The target was the bacterial large ribosomal subunit protein bL21.

Target sequence: MSYAIIKTGGKQYRVRQGDRLRVEKLAGDVGAEISLDSVLALGGGADLKLGDGLGLVTAKILAHGRGRKIRIWKSKRRKGYEKRQGHRQSYTEIQITALPA

Starting minibinder sequence: SLEKKIKKIIKKVSNRKDLKGKNYTEFRFLLEDLEEKAEEVKELDEKEQEKMFKKLLKQAKKVQKEAEKRLAKS

This is the structural model for those sequences.
Amino acid sequence: MSYAIIKTGGKQYRVRQGDRLRVEKLAGDVGAEISLDSVLALGGGADLKLGDGLGLVTAKILAHGRGRKIRIWKSKRRKGYEKRQGHRQSYTEIQITALPA
Amino acid sequence: SLEKKIKKIIKKVSNRKDLKGKNYTEFRFLLEDLEEKAEEVKELDEKEQEKMFKKLLKQAKKVQKEAEKRLAKS
Repeated sequence: MSYAIIKTGGKQYRVRQGDRLRVEKLAGDVGAEISLDSVLALGGGADLKLGDGLGLVTAKILAHGRGRKIRIWKSKRRKGYEKRQGHRQSYTEIQITALPA
Repeated sequence: SLEKKIKKIIKKVSNRKDLKGKNYTEFRFLLEDLEEKAEEVKELDEKEQEKMFKKLLKQAKKVQKEAEKRLAKS
């Protein structure tokens, strides 16, 4: 089973064709097909390929959203100021449509 | 044995202190894949085991070389 390791949003993911995953927010409309050019490795097949120039991973944007809201500040010590809202990370859900050959 | 050579390479790469943190995640994926495949090879008959272990050894050496290359630049 072939896979790719991609880097996006400062994080690395091991993906296979058809995989659905949440990544750091990406630009694009839901339904758009995008190309991921930070491919670090291709493996799982007859050969392991590493280095630069490994091609593109194609994905379709399924959704954009934010993670579960997590409150990290104590309201009891506040002086009526809202310095920050809850820390929610924006994400993009994608489906891997193709790996490089 | 070929299996022991593969495991030695995996151990050397995984023990590198400069591979900790976010820069390590890529190599951890690669090392885990090698370990999984090495275990799967044991389920094959002995003729296929030798053939597949030779392929895995080549892959393990590629991972080691890439780890040295990328981390030397940091």

All structures and binding effects described here were computed, and none was measured.

## Trial 1: Binder positions 26, 29 and 66

Per the model, p.Glu26Gln/p.Phe29Thr/p.Glu66His probably impaired recognition of the target. In the starting binder, Glu26 and Phe29 of helix 2 covered the target's strand residues Ile5, Gln12, Tyr13, Arg14 and Leu40, while Glu66 of helix 3 leaned on its Leu50. The variant could not be placed reliably. Trading an aromatic ring for a small threonine was a plausible cause, though no replacement was isolated.

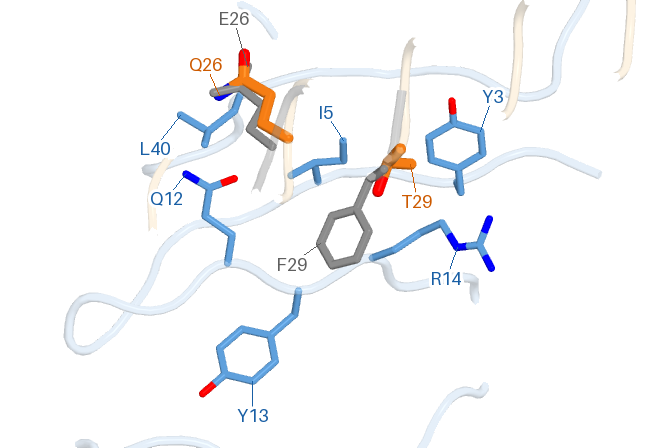
Binder replacements p.Glu26Gln/p.Phe29Thr near target Ile5, Gln12, Tyr13, Arg14 and Leu40, with old side chains grey, new ones orange and target residues blue. The close-ups each come from a single predicted structure, whose polar contacts are dashed; the text goes by what most predictions agree on, which may be fewer bonds.

## Trial 2: Binder positions 29 and 59

The binder with p.Phe29Asp/p.Gln59Lys was predicted to underperform the running best, and its position on the target was uncertain. Aspartate removed the ring that had covered target Ile5, Tyr13 and Arg14, while lysine put a long, charged chain where Gln59 had met the target's loop residue Leu48. Either could have been responsible.

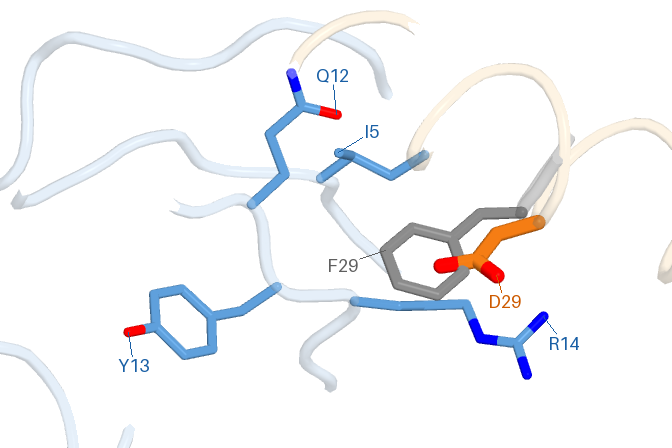
Binder replacement p.Phe29Asp, laid onto the earlier design's pose, near target Ile5, Gln12, Tyr13 and Arg14.

## Trial 3: Binder position 59

Per the model, binding after p.Gln59Arg moved downward relative to the running best. This helix 3 replacement alone left the binder without a dependable placement. Gln59 had rested against target Leu48, and the longer, positively charged arginine may have fitted poorly against that loop, despite the target's acidic Asp47 next door.

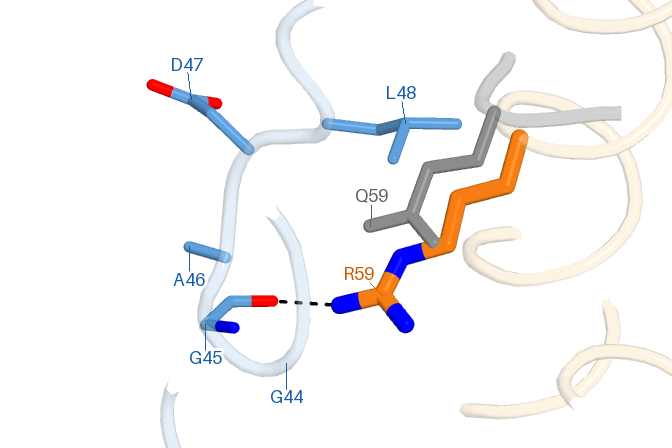
Binder replacement p.Gln59Arg beside the target stretch from Gly44 to Leu48.

## Trial 4: Binder positions 25 and 70

Under the p.Thr25Asn/p.Arg70Ile variant, interaction with the target was predicted to be disfavoured. The binder's Thr25 had lain against target Gln12, whereas its Arg70 had no lasting contact. Asparagine lacks threonine's methyl group and may have fitted less well, but with no trustworthy model of the complex the cause stayed open.

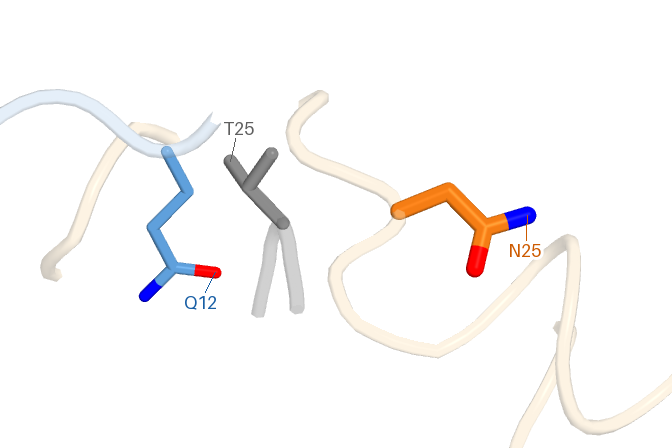
Binder replacement p.Thr25Asn next to target Gln12.

## Trial 5: Binder positions 22, 26 and 37

The binder bearing p.Lys22Asp/p.Glu26Pro/p.Lys37Glu was predicted to engage the target less tightly than the running best did, and no clear binding arrangement emerged. The two lysines had only grazed target Gln12 and Gly44, but Glu26 had touched Ile5 and Leu40 and made a backbone hydrogen bond with Gln12. Proline lacks a backbone NH and can distort helices, making it the likeliest, though unproven, cause.

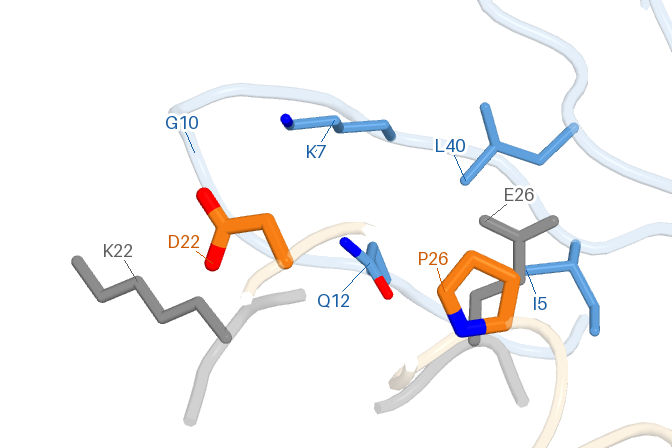
Binder replacements p.Lys22Asp/p.Glu26Pro near target Ile5, Gln12 and Leu40.

## Trial 6: Binder position 59

In the presence of p.Gln59Asn, modelled binding to the target appeared enhanced. Asn59 kept glutamine's contact with target Leu48 and added hydrogen bonds to the backbone of Ala46 and Leu48. Shortening the side chain by one methylene apparently set the same amide group at a better distance from the loop. This variant became the running best.

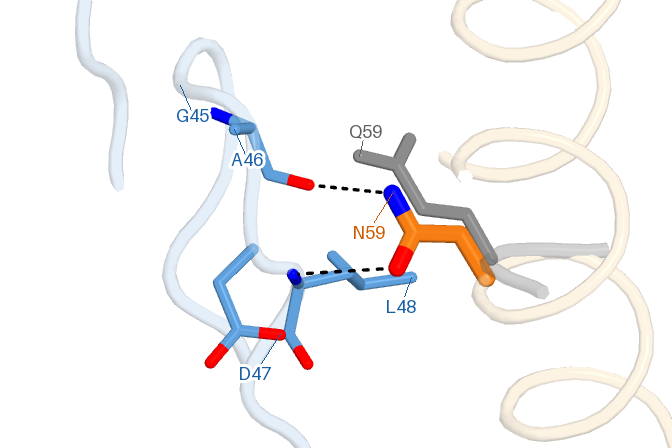
Binder replacement p.Gln59Asn beside target Gly45, Ala46, Asp47 and Leu48.

## Trial 7: Binder positions 33, 55 and 59

Per the model, p.Asp33Asn/p.Lys55Phe/p.Asn59Phe probably impaired recognition of the target severely, leaving no credible placement. Phenylalanine at binder position 59 could not make asparagine's side-chain hydrogen bonds, and a second ring replaced Lys55, which had brushed target Ala46. The binder's Asp33, hydrogen-bonded to target Tyr3, also lost its charge. Disruption of both polar anchors may have contributed.

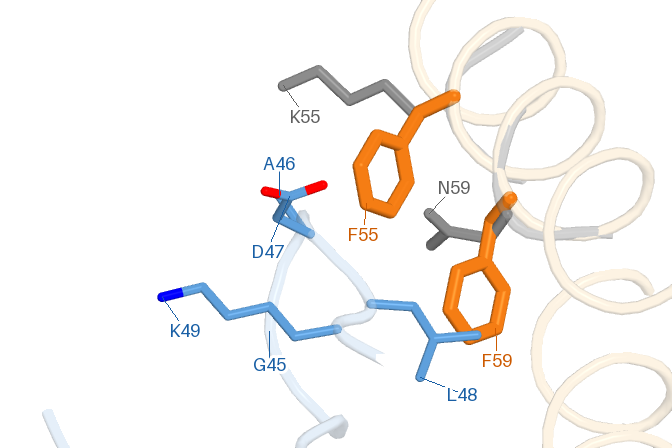
Binder replacements p.Lys55Phe/p.Asn59Phe, laid onto the earlier design's pose, along target Gly45 to Lys49.

## Trial 8: Binder positions 12, 37 and 43

The binder with p.Lys12Glu/p.Lys37Asp/p.Glu43Lys was predicted to underperform the running best by a wide margin, and its docking was unresolved. Of these three charge reversals, only that at Lys37 affected a steady contact, with target Gly44. A short aspartate might not have reached that loop, but altered charge interactions within the binder could also have mattered.

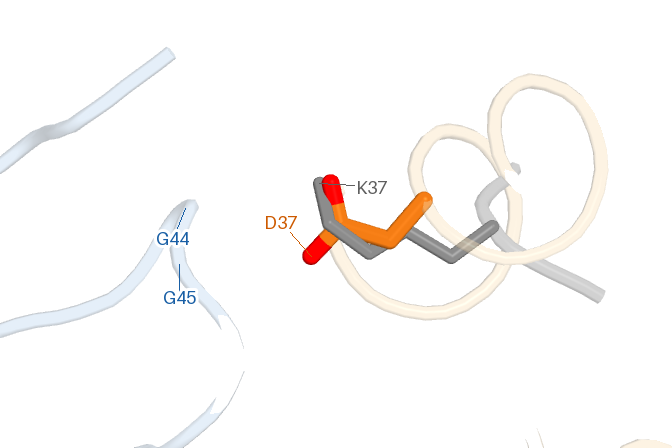
Binder replacement p.Lys37Asp near target Gly44 and Gly45.

## Trial 9: Binder position 29

Per the model, binding after p.Phe29Trp moved upward relative to the running best. Tryptophan lay over the same target residues as phenylalanine had: Ile5, Gln12, Tyr13 and Arg14. Its larger ring probably covered this strand surface more fully. Nearby, the binder's Glu26 gained a hydrogen bond to Gln12, while its Lys22 and Thr25 each lost an interaction with that residue. Trp29 was carried forward.

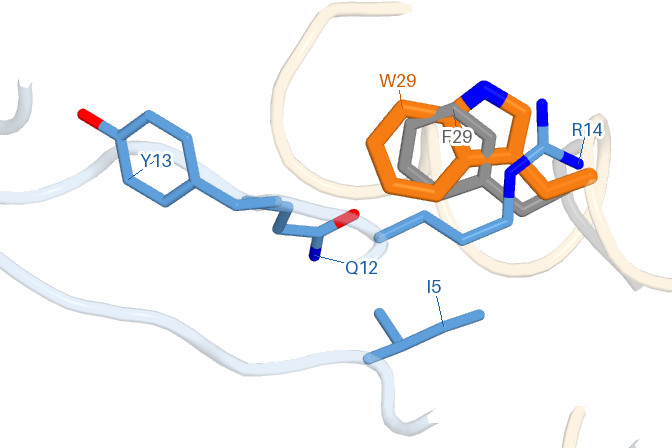
Binder replacement p.Phe29Trp against target Ile5, Gln12, Tyr13 and Arg14.

## Trial 10: Binder position 33

Under the p.Asp33Ser variant, interaction with the target was predicted to be disfavoured. Serine still touched target Tyr3 but lost the hydrogen bond that aspartate had made to it. Because nothing else was replaced, this suggested that the bond mattered and that serine's short hydroxyl side chain could not stand in for the carboxylate.

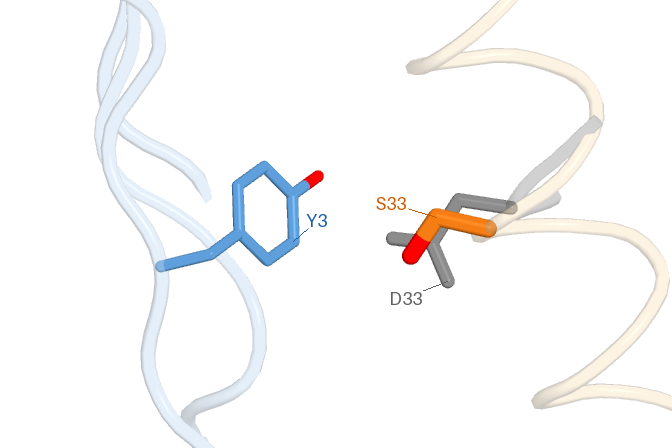
Binder replacement p.Asp33Ser beside target Tyr3.

## Trial 11: Binder position 62

The binder bearing p.Lys62Met was predicted to engage the target more tightly than the running best did. Lys62, on helix 3, had formed a salt bridge with target Asp47 and a hydrogen bond to the Leu48 backbone. Methionine gave up both and settled against Leu48, while the binder's Leu30 gained contact with target Ala41. Hydrophobic contact apparently outweighed the polar pairings, which are often worth little when exposed to water. Met62 was kept.

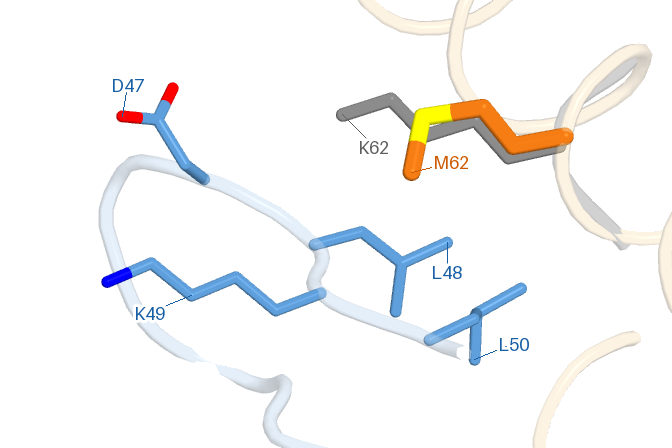
Binder replacement p.Lys62Met beside target Asp47, Leu48, Lys49 and Leu50.

## Trial 12: Binder positions 22, 33 and 66

In the presence of p.Lys22Leu/p.Asp33Met/p.Glu66Leu, modelled binding appeared greatly diminished, with no reliable arrangement of the two chains. Nonpolar residues replaced charged ones facing target Gln12, Tyr3 and Leu50, respectively. Methionine could not reproduce aspartate's hydrogen bond to Tyr3, which echoed the serine result, although the two leucines may have shared the cost.

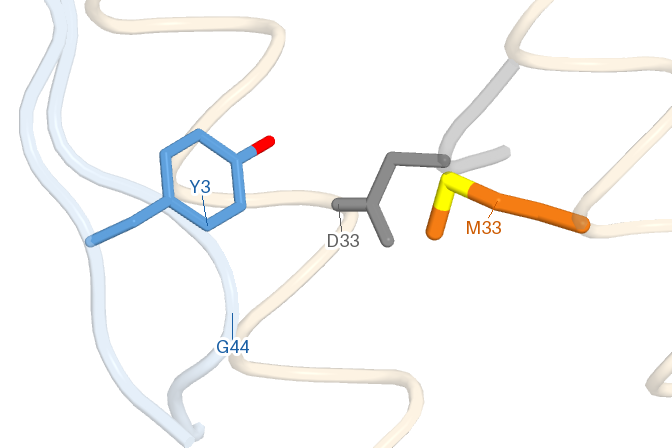
Binder replacement p.Asp33Met, laid onto the earlier design's pose, near target Tyr3 and Gly44.

## Trial 13: Binder positions 22 and 26

Per the model, p.Lys22Asp/p.Glu26Phe probably enhanced recognition of the target. Phe26 gave up glutamate's hydrogen bonds to target Gln12 and lay against Ile5, Leu40 and Ala41, a nonpolar patch that plausibly suited a ring better than a carboxylate. Asp22 sat against Gln12 and made a backbone hydrogen bond with it.

Elsewhere, the binder's Asp33 and Lys37 gained hydrogen bonds to the target's Gly44 backbone, and Asn59 recovered its bond to Ala46. Binder Asn23 and Thr25 lost their bonds to Gln12, and Leu30 left Ala41. Both replacements were carried forward, their separate contributions unknown.

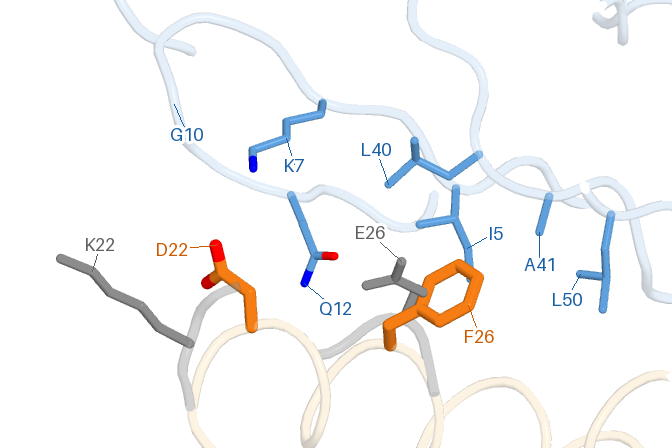
Binder replacements p.Lys22Asp/p.Glu26Phe near target Ile5, Gln12, Leu40 and Ala41.

## Trial 14: Binder position 64

The binder with p.Gln64Arg roughly matched the running best in predicted binding. Neither side chain at this helix 3 position held a contact with the target, so the added charge probably had little to act on. The replacement was not kept.

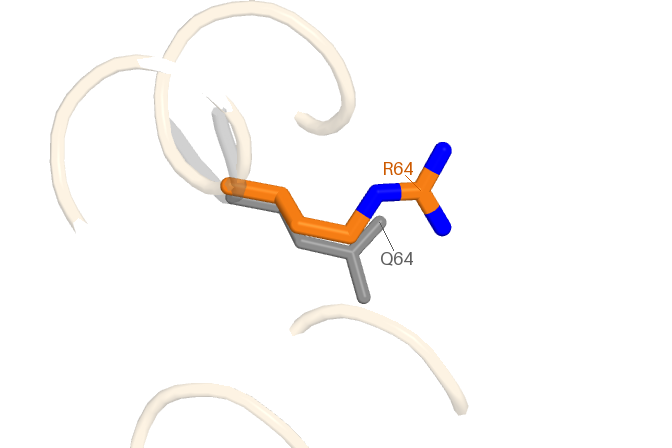
Binder replacement p.Gln64Arg, with no target residue close enough to be drawn.

## Trial 15: Binder position 15

Per the model, binding after p.Asn15Gly moved neither up nor down to any clear degree. This helix 1 position made no sustained target contact before or after, and any flexibility added by glycine seemed tolerated. The running best stayed as it was.

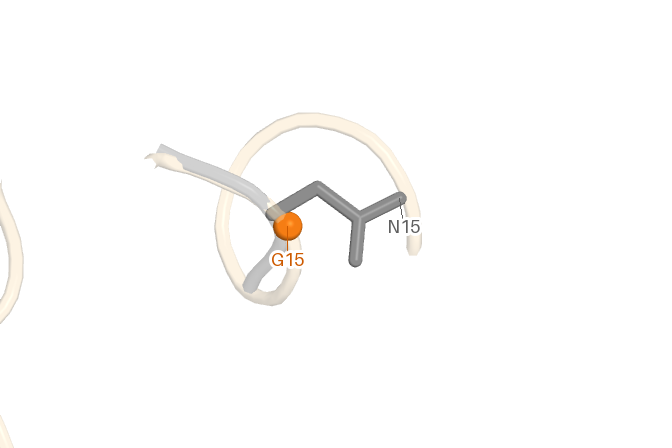
Binder replacement p.Asn15Gly, with no target residue near enough to be shown.

## Trial 16: Binder positions 5, 35 and 71

Under the p.Lys5Gln/p.Glu35Arg/p.Leu71Ile variant, interaction with the target was predicted to be favoured. None of these positions, one in each helix, touched the target consistently before or after. The binder's Phe26 gained contact with target Gln12, while Asp22 stopped resting against it but kept its backbone bond. These small shifts did not explain the gain. All three replacements entered the running best.

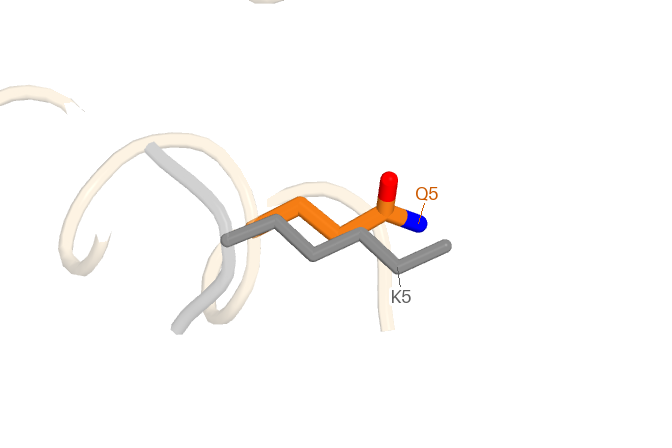
Binder replacement p.Lys5Gln, with no target residue within drawing distance.

## Trial 17: Binder positions 22, 26 and 59

The binder bearing p.Asp22Ser/p.Phe26Val/p.Asn59Val was predicted to engage the target far less tightly than the running best did. Ser22 touched target Gln12 without the backbone hydrogen bond. Val26 reached only Ile5, losing Gln12, Leu40 and Ala41, and Val59 stayed against Leu48 but lost both bonds to the loop backbone. The binder's Lys37 and Met62 also came away from target Gly45 and Leu50, although Leu30 picked up Leu48. Losses on both strands and loop probably added up.

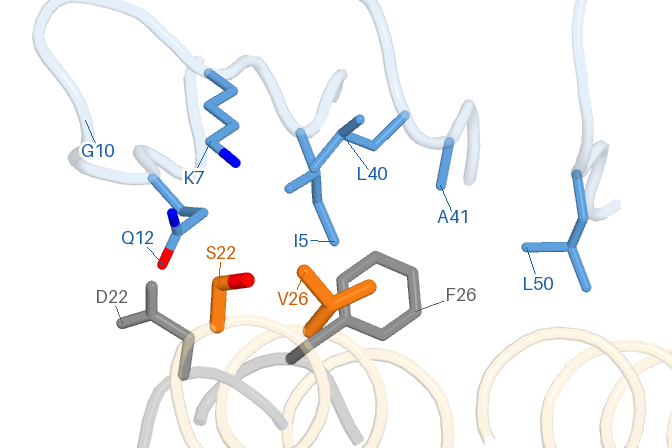
Binder replacements p.Asp22Ser/p.Phe26Val near target Ile5, Gln12, Leu40 and Ala41.

## Trial 18: Binder position 55

In the presence of p.Lys55Glu, modelled binding appeared essentially unaffected. Lysine had only skimmed target Ala46. Glutamate brought a negative charge close to target Asp47, and the binder's Asn59 lost its hydrogen bond to the Leu48 backbone. The contacts did not explain why these changes cost so little. The replacement was not adopted.

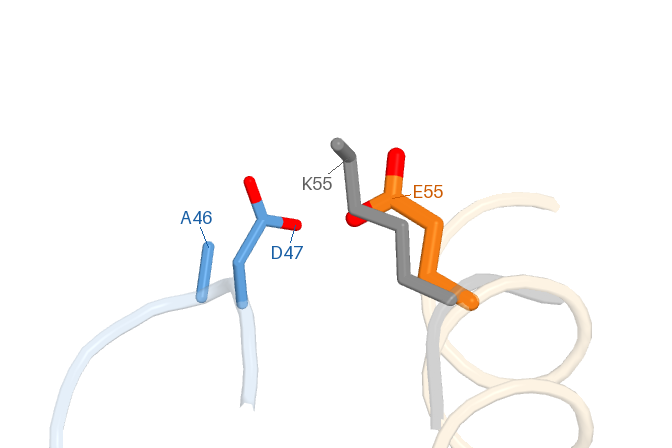
Binder replacement p.Lys55Glu near target Ala46 and Asp47.

## The overall best design

The best design came from trial 16 and carried p.Lys5Gln/p.Lys22Asp/p.Glu26Phe/p.Phe29Trp/p.Glu35Arg/p.Gln59Asn/p.Lys62Met/p.Leu71Ile. Its predicted binding was far better than that of the start, and its interface was modelled with confidence.

Final sequence: SLEKQIKKIIKKVSNRKDLKGDNYTFFRWLLEDLREKAEEVKELDEKEQEKMFKKLLKNAKMVQKEAEKRIAKS

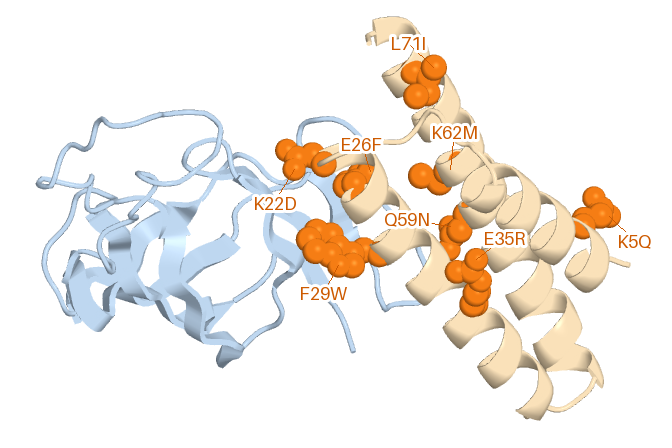
The whole final complex, with the target pale blue, the binder pale orange and side chains that differ from the start as orange spheres.

## What the predictions favoured

On the target's strands, the predictions favoured large aromatic side chains from binder helix 2: Trp29 over Ile5, Gln12, Tyr13 and Arg14, and Phe26 over Ile5, Gln12, Leu40 and Ala41. Around them, binder Asp33 hydrogen-bonded to Tyr3 and the Gly44 backbone, Asp22 made a backbone bond with Gln12, and Glu32, never varied, formed a salt bridge with Arg14.

Along the target's loop, they favoured hydrogen bonds to the backbone, from a short amide at binder position 59 to Ala46 and Leu48, and from Lys37 to Gly44. At position 62, nonpolar methionine was preferred to a salt-bridging lysine, and it finally joined binder Leu30 and Glu66 against target Leu50.

The clearest replacements to avoid, each tested alone, were arginine at binder position 59 and serine at 33. Small residues at 26 or 29, proline at 26, acids at 37, asparagine or methionine at 33, and lysine or nonpolar residues at 59 appeared only in combinations predicted to bind worse, so the case against each was less direct.